# Side-chain swaps in a minibinder for a Streptomyces carrier protein

The target, a carrier domain-containing protein from Streptomyces: MNIREEVVTVLRGIGFRDDELTDGTVLAADLGIDSTELVEIVVALEQHFGIRVDMDEEGAFRTFGDLVACADRLMSVREG

The starting binder, 71 residues long: QRRRLSRRAVIMIILEILRAVRRLMQEEGASAGTVERVLERLLEEYKDELGPEDVERIRRVVRRMIRRARQ

The binder's first and third helices face a largely helical site on the target. Val39, Val43 and Met55 offer nonpolar surface there, Ser35, Thr36 and Gln47 are polar, and Asp34, Glu37, Glu40, Glu46 and Asp56 carry negative charge.

All structures here are modelled, and each change in binding is a computed estimate rather than a measurement. Every variant is built on and compared with the incumbent, the best design so far. Swaps are always in the binder.

## Arg57Lys

Arg57, in the third helix, forms a salt bridge with target Asp34 and rests against Thr36. What does lysine do here?

The predicted effect is neutral, and the starting design stays. Lys57 keeps both partners, suggesting that either long, positive side chain serves, although binder Arg8 loses its packing against target Asp56.

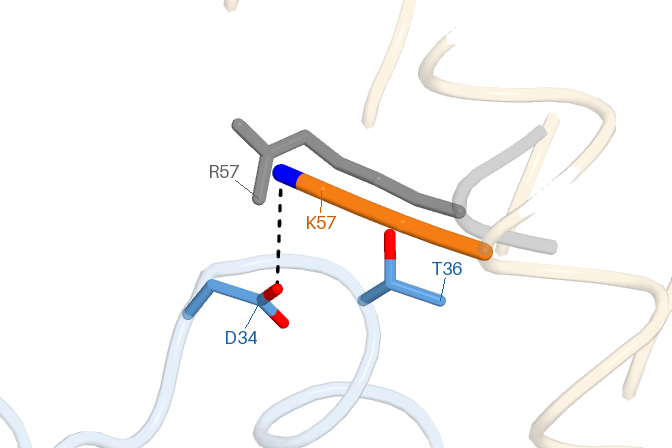
Arg57Lys beside target Asp34 and Thr36, with the old side chain gray, the new one orange and target residues blue. Only one of the repeated predictions is pictured each time, with dashes for its possible hydrogen bonds; the discussion ignores those that don't recur across predictions.

## Arg8Ile and Arg19Ile

In the first helix, Arg8 pairs with target Asp56. Arg19 bridges to Glu46, hydrogen-bonds to the Val53 backbone and lies against Val43 and the like-charged Arg52. What if both become isoleucine?

The pair is computed to be strongly unfavorable, and the model cannot place the binder reliably. Isoleucine can form neither salt bridges nor side-chain hydrogen bonds, a plausible cause, but the swaps cannot be judged separately.

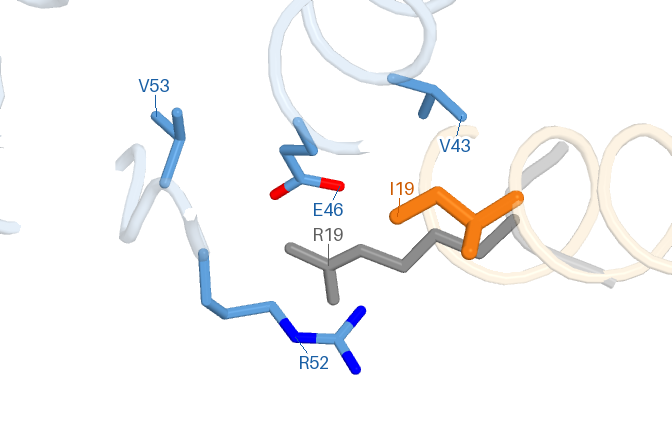
Arg19Ile near target Val43, Glu46, Arg52 and Val53, with the variant overlaid on the earlier pose.

## Arg8Tyr

How does tyrosine fare as the only swap, replacing the arginine that pairs with target Asp56?

Its predicted effect is strongly negative, again without a dependable pose. Either the lost charge or the bulky, rigid ring could be responsible.

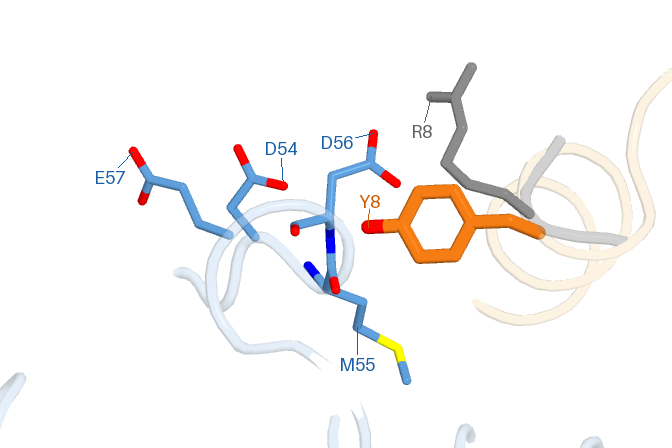
Arg8Tyr near target Asp54, Met55, Asp56 and Glu57, with the variant overlaid on the earlier pose.

## Arg8Ser

And if that same partner of target Asp56 becomes serine?

Predicted binding is essentially unchanged, so the incumbent stays. Ser8 only grazes Asp56. The salt bridge therefore seems dispensable, and tyrosine's trouble more likely comes from its size or shape.

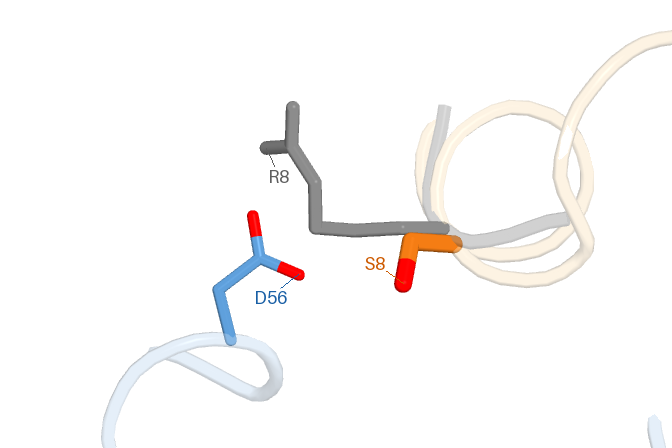
Arg8Ser beside target Asp56.

## Leu15Phe and Arg19Gln

Leu15, in the first helix, sits against target Val39 and Met55, one turn from Arg19 and its links to Glu46 and Val53. What follows from phenylalanine and glutamine here?

The result is computed to be very unfavorable, with no reliable placement of the binder. The ring may crowd the nonpolar patch, or neutral glutamine may be a poor partner for Glu46.

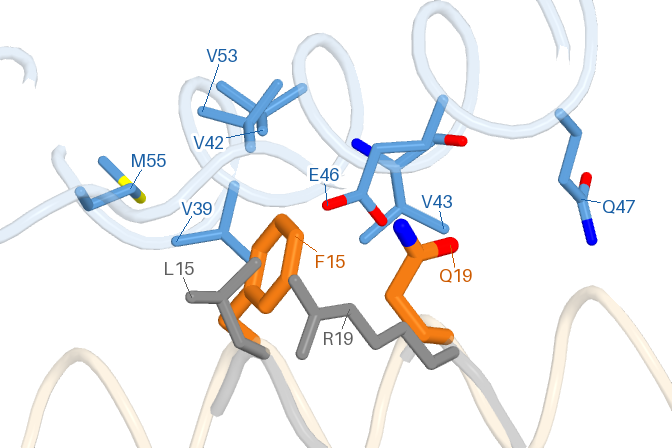
Leu15Phe and Arg19Gln near target Val39, Val43, Glu46 and Met55, with the variant overlaid on the earlier pose.

## Ile11Leu

Ile11, in the first helix, touches target Ser35 and Met55. How does its isomer leucine compare?

The predicted effect is plainly negative. Leu11 keeps Ser35 but misses Met55, and binder Ile14 loses target Thr36. With size unchanged, the position of the side chain's branch probably matters.

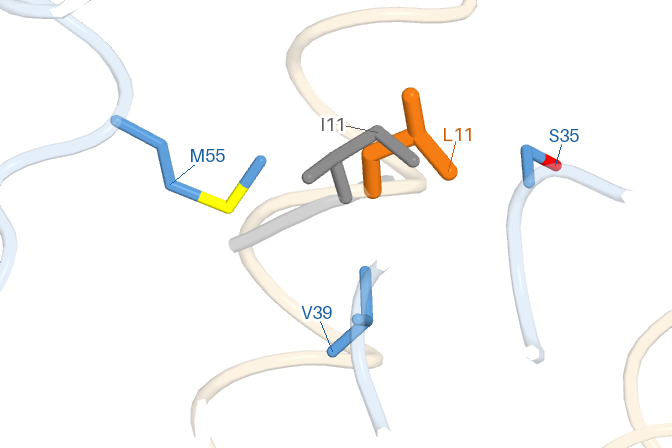
Ile11Leu among target Ser35, Val39 and Met55.

## Arg7Leu

Arg7, early in the first helix, hydrogen-bonds to target Ser35. What happens with leucine?

This swap is computed to be highly unfavorable. Leu7 makes no lasting contact with the target. Shorter and unable to donate a side-chain hydrogen bond, it may leave this end of the helix poorly anchored.

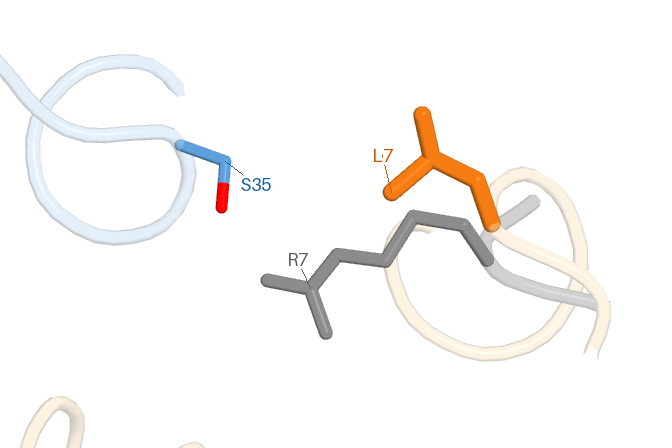
Arg7Leu near target Ser35.

## Arg22Asn

Farther along that helix, Arg22 lies against target Val43, Ala44 and Gln47 and hydrogen-bonds to Gln47. What does asparagine change?

The predicted effect is large and positive, and this variant becomes the incumbent. Asn22 keeps the Val43 contact and the Gln47 hydrogen bond, while binder Arg68 loses its hydrogen bond to the backbone of target Ile14. A compact amide may suit these uncharged neighbors better than a long cation, though the contacts alone do not explain so large a gain.

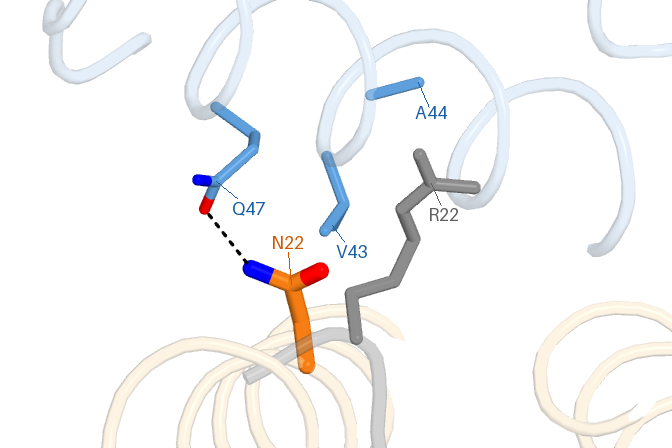
Arg22Asn beside target Val43, Ala44 and Gln47.

## Ile11Gly and Met12Gln

In the new incumbent, Ile11 rests on target Ser35, and Met12 brushes Met55 and Asp56. How do glycine and glutamine fare?

Together they are computed to be strongly unfavorable. Gly11 loses hold of the target, Gln12 only skims Asp54 and Asp56, and binder Ile14 loses target Thr36. Glycine removes packing and tends to loosen helices, but glutamine may contribute too.

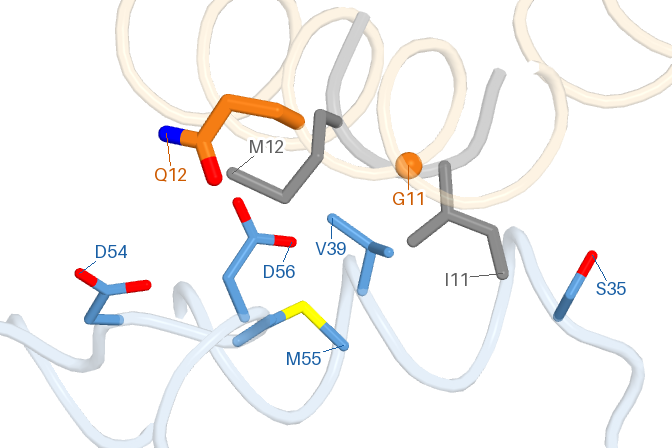
Ile11Gly and Met12Gln near target Ser35, Val39, Asp54, Met55 and Asp56.

## Ile14Arg and Arg68Lys

Binder Ile14, in the first helix, contacts target Thr36 and Val39. Arg68, in the third, touches the target's own Ile14 and bridges to Glu40. What if they become arginine and lysine?

The predicted effect is sharply negative, and the binder docks differently. Arg14 now pairs with Glu40, while Lys68 bridges to Glu20 and makes a backbone hydrogen bond with target Arg17. The new salt bridges apparently cannot make up for the original fit, and neither swap is isolated.

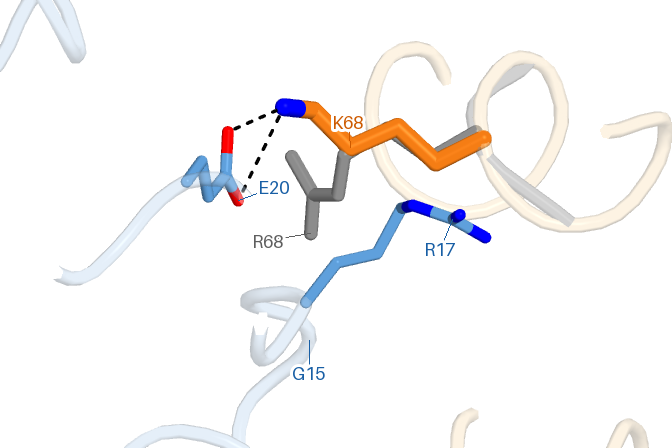
Arg68Lys near target Gly15, Arg17 and Glu20, with the old binder overlaid on the new pose.

## Arg8Tyr and Met65Gly

Arg8 still bridges to target Asp56, and Met65, in the third helix, lightly touches Glu40. What comes of tyrosine and glycine here?

The combination is computed to be very unfavorable. Neither new residue holds a target contact, and packing rearranges: binder Leu18 trades target Glu40 for Val43, Asn22 loses Val43 and Val61 loses Thr36. Tyrosine's earlier showing makes it a suspect, though glycine may also weaken the helix.

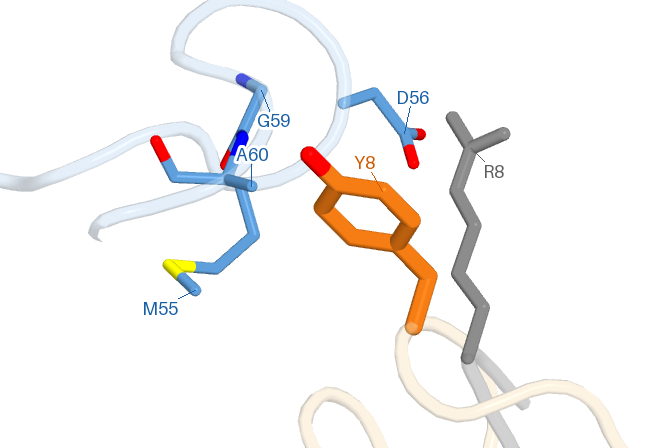
Arg8Tyr near target Met55, Asp56, Gly59 and Ala60.

## Arg60Lys

Arg60, in the third helix, just reaches target Glu37. Does lysine make a difference?

The predicted effect is negligible, and the incumbent stands. Lys60 keeps the charge but has no persistent target contact, so that faint touch probably contributes little.

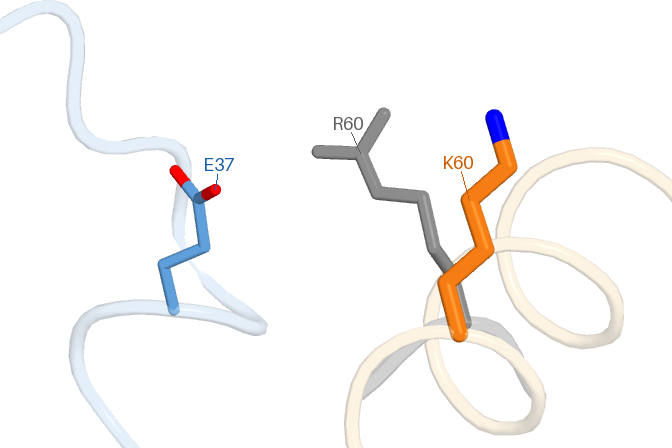
Arg60Lys near target Glu37.

## Arg60Phe and Arg64His

One turn from Arg60 and its faint contact, Arg64 forms salt bridges with target Glu37 and Glu40. What do phenylalanine and histidine do in their places?

Their predicted effect is strongly negative. The binder moves on the target, and neither ring finds a lasting partner. Histidine is short and mostly neutral, so losing the bridges is a likely cause, although Phe60 may share in it.

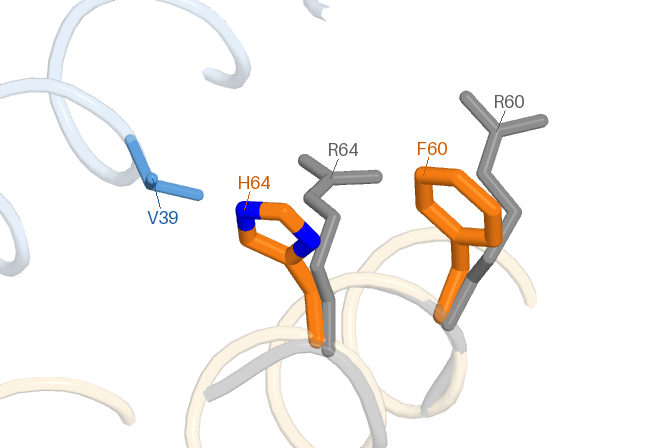
Arg64His and Arg60Phe with target Val39, the old binder overlaid on the new pose.

## Leu15Phe and Val61Thr

Leu15 contacts target Val39 and Met55, and Val61, in the third helix, contacts Thr36 and Glu40. How do phenylalanine and threonine compare?

This variant is computed to be far less favorable. Phe15 reaches Val42 and Val43 as well, and Thr61 keeps valine's partners, but binder Ile11 loses target Ser35. More contact need not mean a better fit. Both variants with Phe15 fare badly, hinting at crowding, yet neither tests it alone.

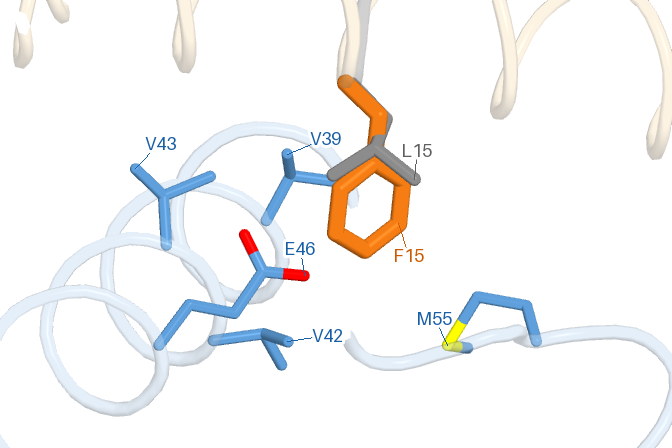
Leu15Phe among target Val39, Val42, Val43, Glu46 and Met55.

## Ile14Lys and Met25Leu

Binder Ile14 lies against target Thr36 and Val39, while Met25, later in the same helix, has no regular target contact. What about lysine and leucine?

The predicted effect is clearly positive, and both swaps join Asn22 in the incumbent. Lys14 preserves the packing and adds hydrogen bonds to Ser35 and Thr36, while Leu25 stays off the interface. Lysine's carbon stem and amino tip plausibly suit this mixed surface, whereas Arg14 in the earlier pair went to Glu40. A contribution from Leu25 cannot be excluded.

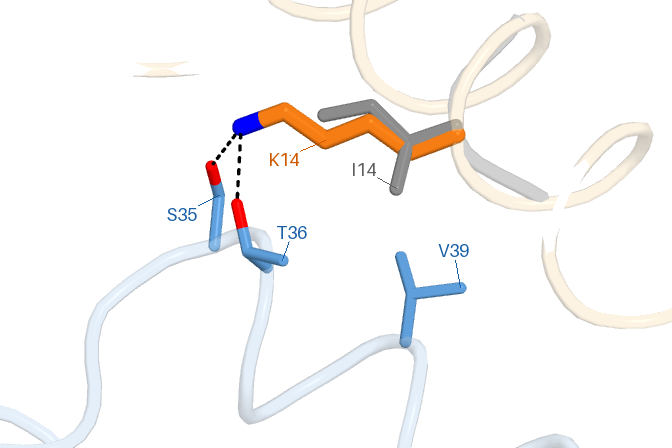
Ile14Lys beside target Ser35, Thr36 and Val39.

## Glu27Arg

Glu27, late in the first helix, makes no sustained contact with the target. What does reversing its charge do?

The swap is computed to be strongly unfavorable. Arg27 also stays clear of the target, and binder Ile11 loses target Ser35. The contacts do not explain an effect this large.

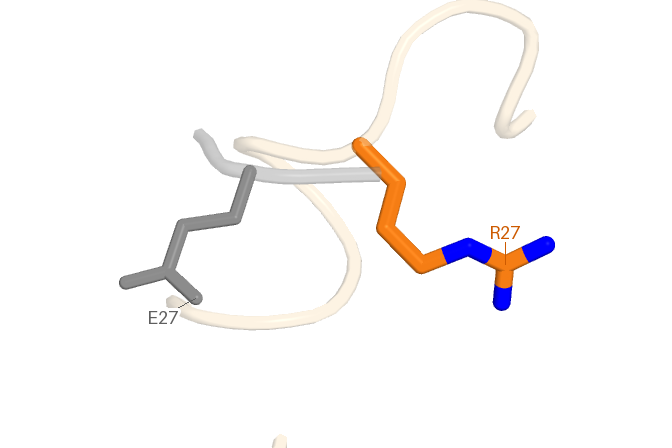
Glu27Arg, with the old binder overlaid on the new pose and no target residue close enough to draw.

## Met12Gln and Arg60Ala

Met12 grazes target Met55 and Asp56, and Arg60 now has no stable partner on the target. What if they become glutamine and alanine?

The predicted effect is heavily negative, and the binder's placement becomes uncertain. Such slight contacts offer little explanation. Gln12 has now appeared in two poor variants, though never alone.

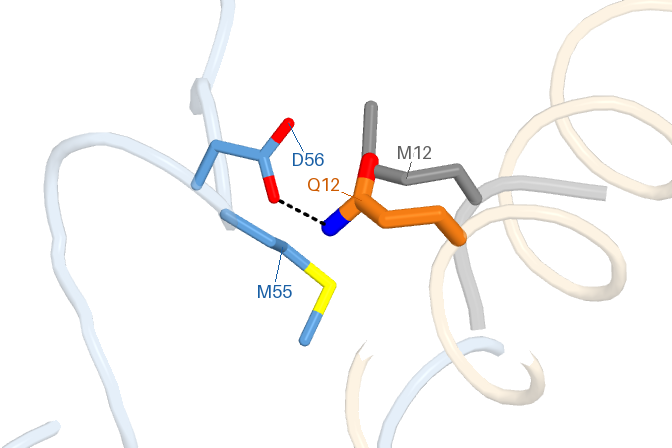
Met12Gln near target Met55 and Asp56.

## Gln1Asn and Glu28Pro

Neither Gln1, at the binder's tip, nor Glu28, near the end of the first helix, engages the target. How do asparagine and proline fare?

The pair is computed to be about neutral and is not carried forward. Both new residues stay off the interface. Proline may be tolerated because the helix is already ending.

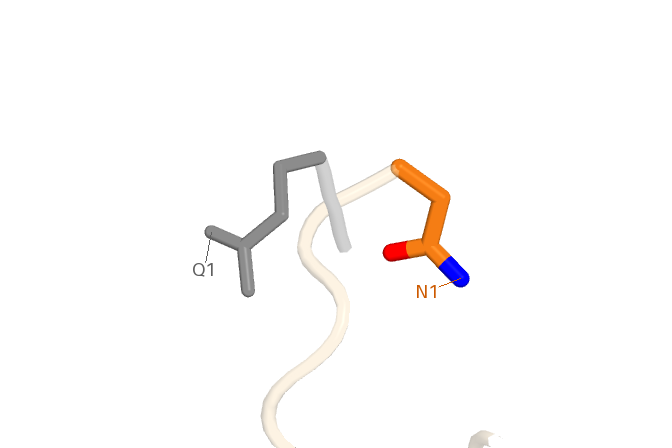
Gln1Asn, with the old binder overlaid on the new pose and no target residue close enough to draw.

## The final design

The best design overall carries Ile14Lys, Arg22Asn and Met25Leu: QRRRLSRRAVIMIKLEILRAVNRLLQEEGASAGTVERVLERLLEEYKDELGPEDVERIRRVVRRMIRRARQ

Its predicted binding is far better than the starting design's, and its interface is modelled with confidence.

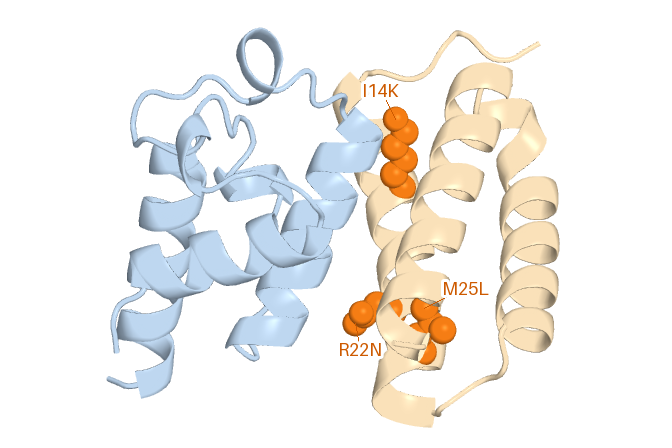
The final complex, with the target pale blue, the binder pale orange and the changed side chains as orange spheres.

## What does this target want from a binder?

The predictions favor a first helix with moderately sized nonpolar side chains at its center: Ile11 against target Ser35, Leu15 against Val39 and Met55, and Leu18 against Val39 and Glu40. Around them, they favor Lys14 hydrogen-bonding to Ser35 and Thr36, a compact Asn22 facing Gln47, and arginine retained at 7 and 19, the latter pairing with Glu46.

On the third helix, the favored design sets Val61 against target Thr36 and Glu40 and meets the acids with positive side chains: arginine or lysine at 57 for Asp34, Arg64 for Glu37 and Glu40, and Arg68 for Glu40. Several of these positions are tested only in pairs, and Leu18 not at all.

The predictions argue against tyrosine at 8, leucine at 7 or 11 and arginine at 27. With less certainty, they discourage phenylalanine at 15, glutamine at 12, glycine within the contacting helices and loss of charge at 19 or 64.